Engineer: The target is a DUF2190 family protein from Micrococcales, possibly a single domain of it.

Target sequence: MAGQNVIVALSISPQVLLSQQLAITEAALYTVPAATSVKIAQGTLCNVTSAPVVVYLSIVKAGGTMGDGTHRVISGYSLLANDTLSLRDYLGGAMLGPGDFIAGYSSTATAVDLVISGTVHA

Starting antibody Fv: VH: EVQLVESGGGLVQPGGSLRLSCAASEFTLSSYAMSWVRQAPGKGLEWVSVIYKGGDTHYADSVKGRFTISRDSSKNTLYLQMNSLRAEDTAVYYCARTIDDLYFDYWGQGTLVTVSS VL: DIQMTQPPSPLFASVGDRVTITCRASQSISYELAWYQQKPGKAPKLLIYKASTLASGVPSRFSGSGSETEFTLTISSLQPDDFATYYCQQSYQLPITFGQGTKVEIK

Predicted starting complex, target first:
Amino acid sequence: MAGQNVIVALSISPQVLLSQQLAITEAALYTVPAATSVKIAQGTLCNVTSAPVVVYLSIVKAGGTMGDGTHRVISGYSLLANDTLSLRDYLGGAMLGPGDFIAGYSSTATAVDLVISGTVHA
Amino acid sequence: EVQLVESGGGLVQPGGSLRLSCAASEFTLSSYAMSWVRQAPGKGLEWVSVIYKGGDTHYADSVKGRFTISRDSSKNTLYLQMNSLRAEDTAVYYCARTIDDLYFDYWGQGTLVTVSS
Amino acid sequence: DIQMTQPPSPLFASVGDRVTITCRASQSISYELAWYQQKPGKAPKLLIYKASTLASGVPSRFSGSGSETEFTLTISSLQPDDFATYYCQQSYQLPITFGQGTKVEIK
């Protein structure tokens, strides 16, 4: 077997993988580094505004196209004012290989905070 | 230099259809979110539609269900299919490239669509 | 939808004047605002984005300020090339919306 996997990794590093606000345009938010595997533990989407905001989130294999509607983990979810969505049941345990990425956006700029944590296996 | 050239405008009757094209040069169109913005004669600017880098599309309420934005990466060309045209769709239609969160940094010269009986 | 309001047009000015154009949003848009210049028969040109960031190739006499609901475009010393219509645009929330425009004319 080529590349890294969680059973034979030389190191295992628990960490926050990304912590940022979603933009109004879709973007890749986290890309797994070369020679690395990642297991997502949990995450949250938090609407920091007083109005509902619609959110989009995808996991895409290396070389894949984001935003074509085929890689969605969350597609058009209305996140209520000042509310938080736990991502544990949607993303927890997801295994990502080198170049795989998380993409997303929201309907309102500066409105939704995304935090995802997991383990990096190098 | 970055260049956007619209074509396909013309005179059409209400209820008719028209397809606008926007040819891009000096950049890869699919690497940017692209928008259509229109301007009725003597009036202000109105955003019409966007296609994101990954292909998601969004529309103004006034055109939703009637207009379809698309692109062909092999031709480096953006399209706007306009169906069920109404008199209030009469405008110059601009193709615009976006940067960051939907700021329009390059615009074509526009193509005029006139909808009248 | 977020309404963008600009003051009544036209705004009369002379070459050399300091010109201030305002834009009001119907709700807070943080700093997600752009300014465009448009001359008759031409496409709009981006001047300012993110309220205060000067776009590439735009003369330094243009500046932007403001946040939340109140925004200002300033031309520090009006030049003959600056007689045009100016639009504000919010990028805070879909659908994207523009102000009605403020035309700067010679007086």

Analyst: Every structure and binding outcome here is computed rather than measured.

Engineer: Numbering each chain sequentially, take LC Y92R. True or false: it changes binding very little.

Analyst: False; predicted binding deteriorates. The substitution trades an aromatic ring in CDR-L3 for a flexible, positively charged side chain. Neither version settles into a reliable position on the target, so no contact explains the decline. The starting design remains the current lead.

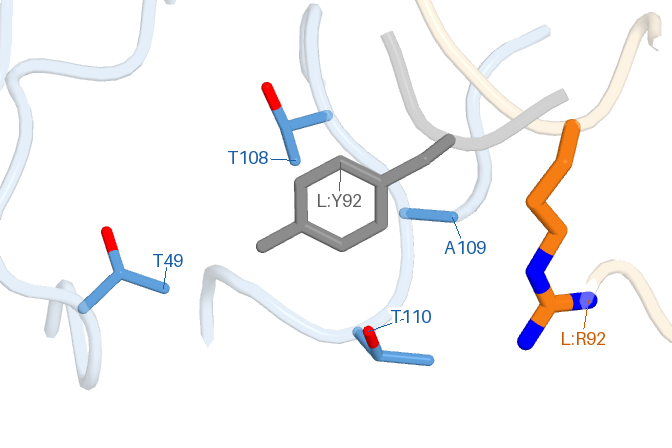
LC Y92R near target T49, T108, A109 and T110, with the old side chain gray, the new one orange and target residues blue. Dashes in these pictures mark polar contacts in a single prediction; some don't hold up in repeat predictions, and the text doesn't count them.

Engineer: Would HC G54D together with HC D101G be a step backward?

Analyst: Yes, predicted binding worsens. CDR-H2 gains an acid in place of a flexible glycine, while CDR-H3 undergoes the reverse. Either could alter its loop's shape, but the binding geometry is still unresolved and their effects can't be separated. Both are dropped.

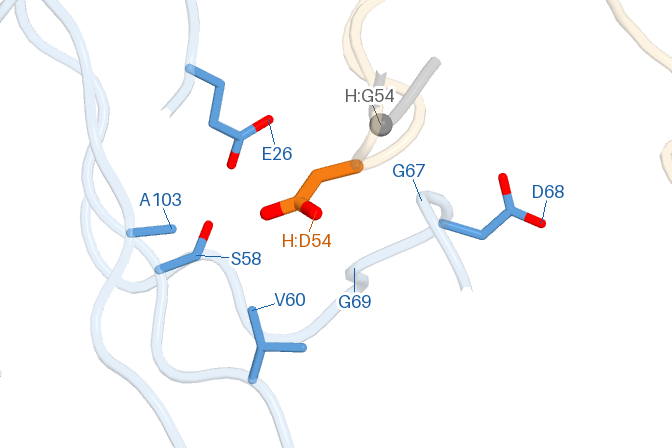
HC G54D with nearby target residues including E26, G67, D68 and G69.

Engineer: What's LC Q93L likely to do to binding?

Analyst: Likely diminish it. Leucine lacks the hydrogen-bonding amide that glutamine offers in CDR-L3. With no dependable model of either complex, I can't name a lost partner. Glutamine stays.

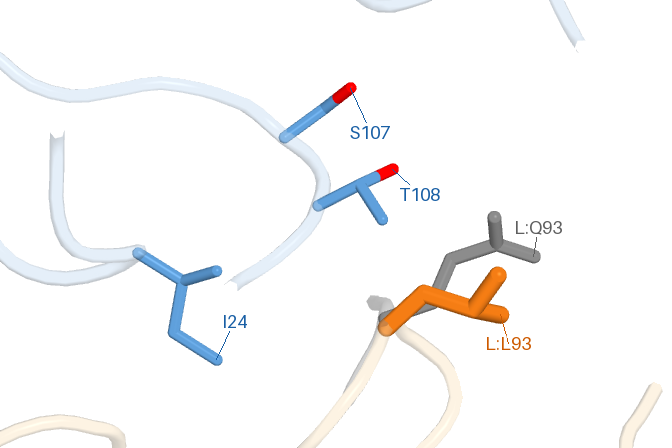
LC Q93L beside target I24, S107 and T108.

Engineer: Would HC D56Q make the binder better?

Analyst: Probably not; it looks worse in the prediction. This CDR-H2 side chain becomes longer and loses its negative charge. The charge may matter, though the mutant's placement is too uncertain to show it. Aspartate is kept.

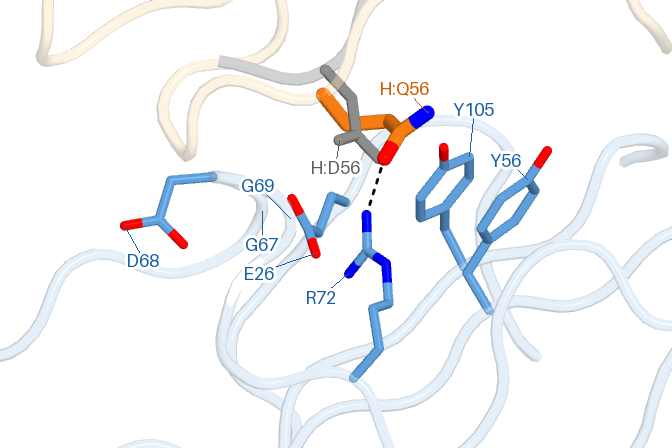
HC D56Q with target residues including E26, Y56, R72 and Y105.

Engineer: Classify the effect of HC L102I plus LC Y92L on binding: increased, decreased or unchanged.

Analyst: Decreased, as modelled. One substitution moves a side-chain branch closer to the CDR-H3 backbone, and the other removes a ring from CDR-L3. No trustworthy interface emerges to show which is responsible, and neither is carried forward.

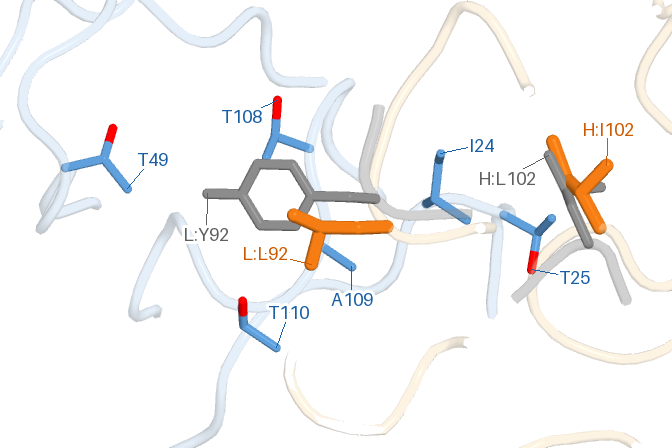
HC L102I and LC Y92L with target residues including I24, T25, T108 and A109.

Engineer: Should I expect HC D101Y to leave binding intact, or change it?

Analyst: Expect a change for the worse. Tyrosine offers CDR-H3 more surface for packing than aspartate, yet the antibody still finds no well-defined seat on the target. The cause is unclear, and the starting design is still the current lead.

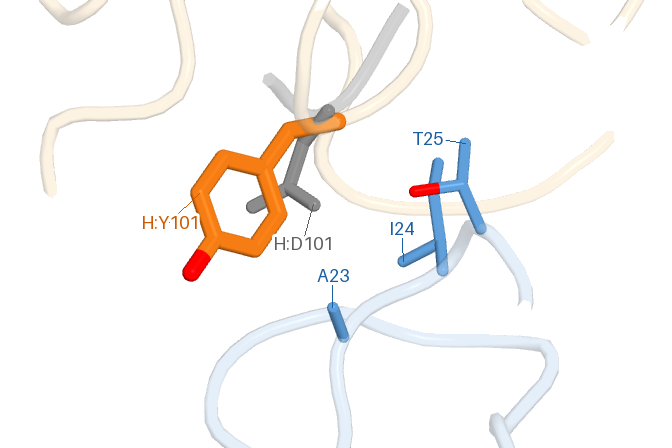
HC D101Y near target A23, I24 and T25.

Engineer: True or false: compared with the current lead, HC L102F changes binding very little.

Analyst: False; predicted binding improves. With leucine at this CDR-H3 position the complex is unresolved, whereas phenylalanine rests against target loop residues I24 and T25. Its broad ring plausibly covers the isoleucine and the threonine's methyl group better than a smaller aliphatic side chain can. This mutant becomes the current lead.

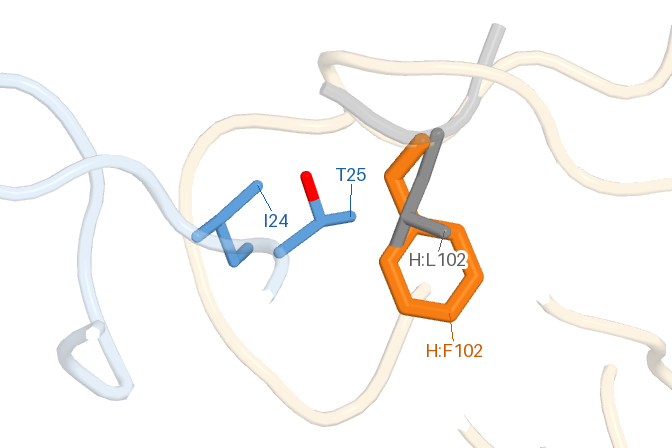
HC L102F beside target I24 and T25.

Engineer: Would HC I99T be a step backward?

Analyst: No, a predicted step forward. Isoleucine and threonine both only graze target T25, but the neighbouring HC D100 gains a hydrogen bond to T25 through its backbone. That suggests an indirect effect on how CDR-H3 sits. The substitution joins HC F102 in the current lead.

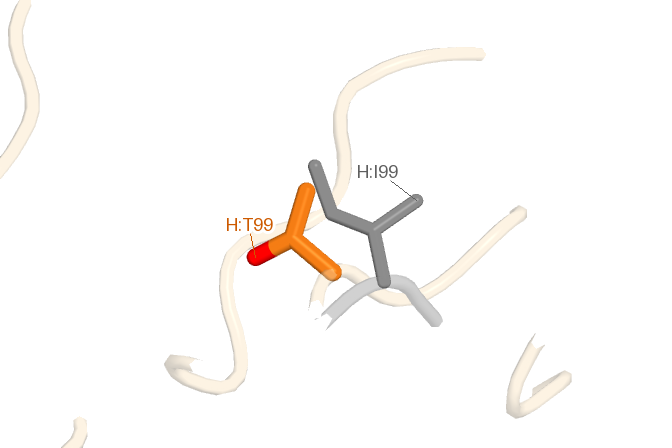
HC I99T, with no target residue close enough to be drawn.

Engineer: What's HC A33E likely to do to binding?

Analyst: Likely next to nothing. The alanine in CDR-H1 makes no consistent contact, while glutamate reaches far enough to lie against target T25. Meanwhile, HC Y52 loses its packing with target E26, so the gain and loss may cancel. The current lead keeps alanine.

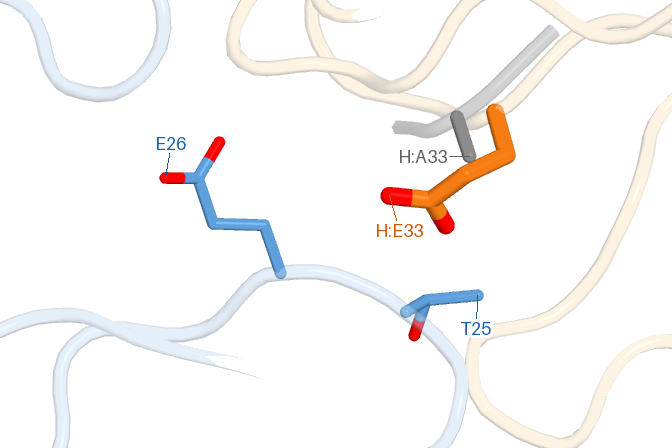
HC A33E near target T25 and E26.

Engineer: Would HC A33E combined with HC T99L make the binder better?

Analyst: Probably, yes; predicted binding improves. HC E33 now both meets target T25 and hydrogen-bonds to the backbone of target E26, although the two acids sit close together. HC L99, like the threonine, just brushes target T25.

CDR-H2 also rearranges its contacts. HC K53 gains a hydrogen bond to the target E26 backbone, packing against target M66, and a main-chain bond with target G67. HC G54 and D56 give up their main-chain bonds to target D68 and G67, respectively, and HC D56 escapes its proximity to the like-charged target E26.

Since HC A33E alone makes little predicted difference, leucine seems to contribute, but whether it needs the glutamate is untested. Both enter the current lead.

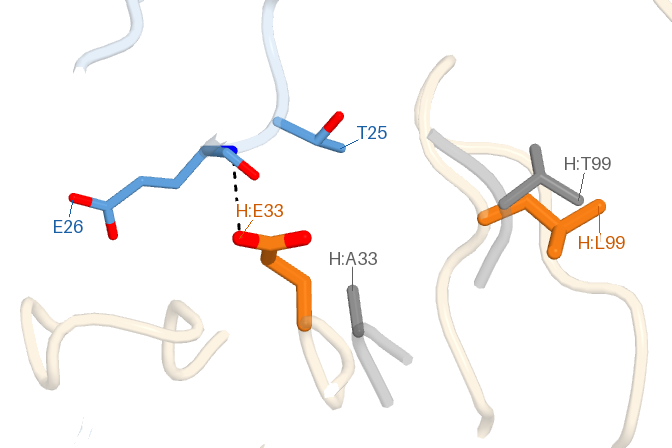
HC A33E and HC T99L with target T25 and E26.

Engineer: Classify the effect of HC Y52H plus LC L94I.

Analyst: Greatly decreased, in the prediction. HC Y52 in CDR-H2 hydrogen-bonds to the backbone of target I24 and nestles against target I24, T25 and Y105. The shorter histidine keeps only the Y105 contact. In CDR-L3, LC I94 retains the main-chain bond to target S107 but shifts its packing from S107 to I24.

HC E33 is no longer near the charge of target E26, yet the mutant still fares badly. I suspect the lost tyrosine contacts, though this pair can't establish that. Neither substitution is kept.

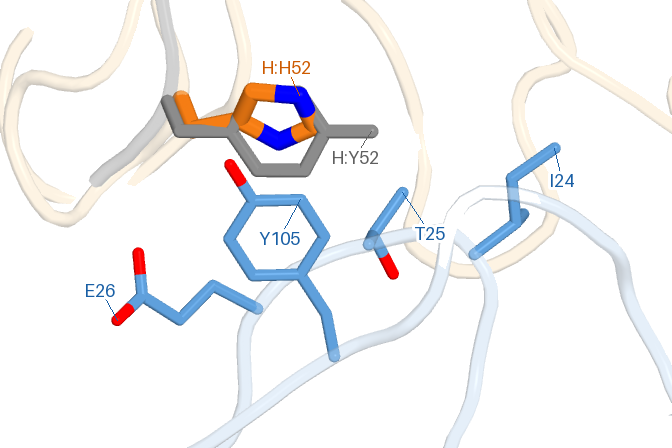
HC Y52H with target I24, T25, E26 and Y105.

Engineer: Should I expect HC E33Y with HC D56Y to leave binding intact, or change it?

Analyst: Expect a change, much for the worse; the complex can no longer be modelled reliably. In the current lead, HC D56 forms a salt bridge with target R72, hydrogen-bonds to target Y105, and lies against target Y56 and Y105 on the strands. Tyrosine can't supply that charge. HC E33's contacts with target T25 and E26 are also at stake, and either bulky ring might crowd the site. The blame can't be divided, and both acids stay.

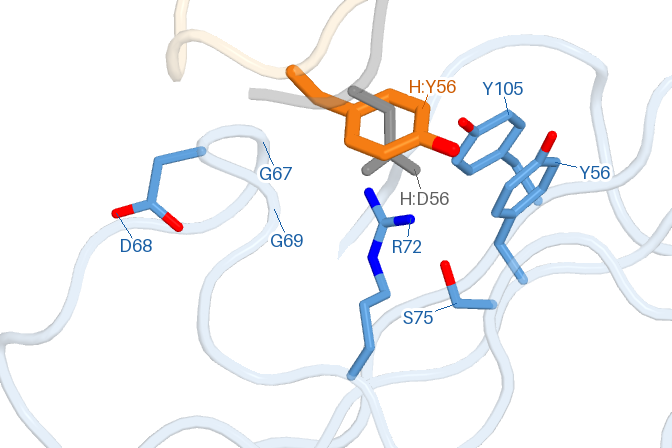
HC D56Y with target residues including Y56, R72 and Y105.

Engineer: True or false: HC Y52R changes binding very little.

Analyst: False; predicted binding deteriorates. Arginine preserves the hydrogen bond to the target I24 backbone and the contact with target Y105, but loses the packing against target I24 and T25. Elsewhere, HC G54 gains a main-chain bond with target M66, and LC L94 stops packing against target S107. The hydrogen bond apparently isn't enough without the ring's fit, so tyrosine stays.

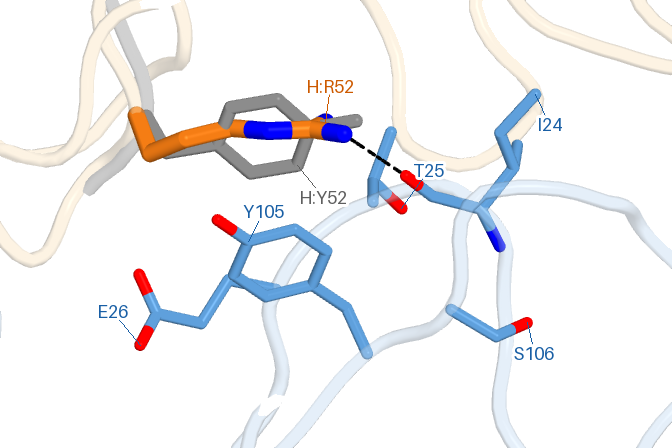
HC Y52R among target I24, T25, E26, Y105 and S106.

Engineer: Would HC K53Y be a step backward?

Analyst: Yes, predicted binding worsens. Tyrosine still leans on target M66, but lysine's hydrogen bond to the target E26 backbone and its main-chain bond with target G67 both disappear. LC L94 also shifts its packing from target S107 to I24. Lysine probably suits this CDR-H2 spot because it combines a nonpolar stem with a flexible hydrogen-bond donor. The current lead is unchanged.

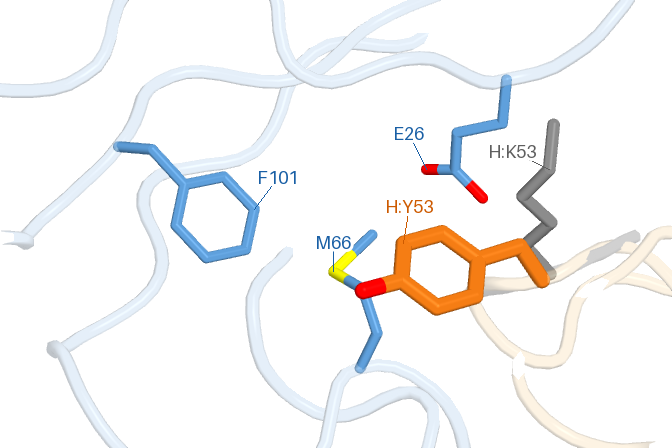
HC K53Y with target E26, M66 and F101.

Engineer: What's HC Y52H alone likely to do to binding?

Analyst: Likely diminish it sharply. Tyrosine links target I24 and T25 to Y105, and with histidine no credible binding arrangement remains. This substitution therefore suffices for a large predicted loss without LC L94I. Histidine is aromatic too, so tyrosine's reach and hydroxyl may be what count. It is not kept.

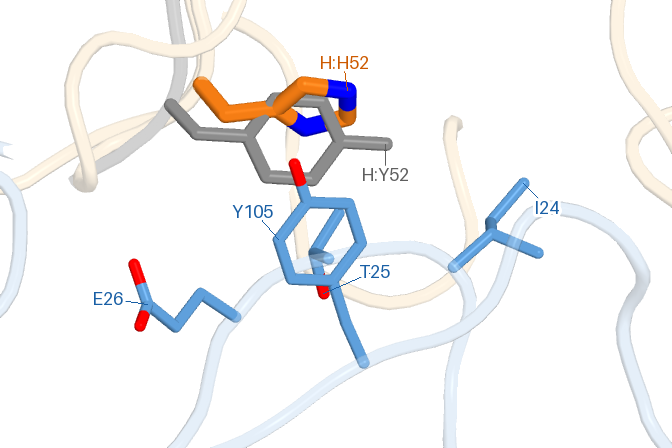
HC Y52H beside target I24, T25, E26 and Y105.

Engineer: Which design comes out best overall?

Analyst: The one carrying HC A33E, I99L and L102F, with LC unchanged. Its predicted binding is far better than the starting design's, though the modelled interface warrants only moderate confidence.

Final sequence: VH: EVQLVESGGGLVQPGGSLRLSCAASEFTLSSYEMSWVRQAPGKGLEWVSVIYKGGDTHYADSVKGRFTISRDSSKNTLYLQMNSLRAEDTAVYYCARTLDDFYFDYWGQGTLVTVSS VL: DIQMTQPPSPLFASVGDRVTITCRASQSISYELAWYQQKPGKAPKLLIYKASTLASGVPSRFSGSGSETEFTLTISSLQPDDFATYYCQQSYQLPITFGQGTKVEIK

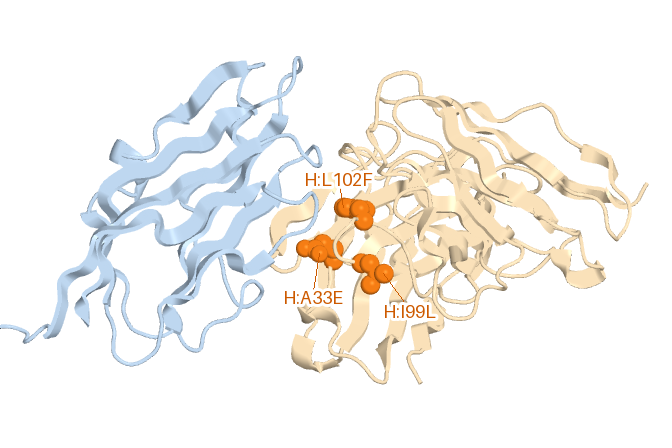
The whole final complex, with the target pale blue, the binder pale orange and side chains that differ from the start as orange spheres.

Engineer: So what does this target want from a binder?

Analyst: The predictions favor aromatic cover for target I24 and T25: phenylalanine at HC 102, and tyrosine at HC 52, which also reaches target Y105. They favor lysine at HC 53 for target M66 and the E26 backbone, and aspartate at HC 56 for target R72 and Y105. Glutamate at HC 33 is favored when paired with leucine at HC 99.

Backbone hydrogen bonds from HC G54 and D100 hold target E26 and T25, while HC H58 meets target Y56 and Y105. LC Y92, Q93 and L94 line the target loop from S107 to A109, with LC E32 also touching A109.

The predictions argue against histidine or arginine at HC 52, tyrosine at HC 53, and replacing both HC E33 and D56 with tyrosine. More tentatively, since those complexes are unresolved, they also discourage glutamine at HC 56, tyrosine at HC 101, arginine at LC 92 and leucine at LC 93.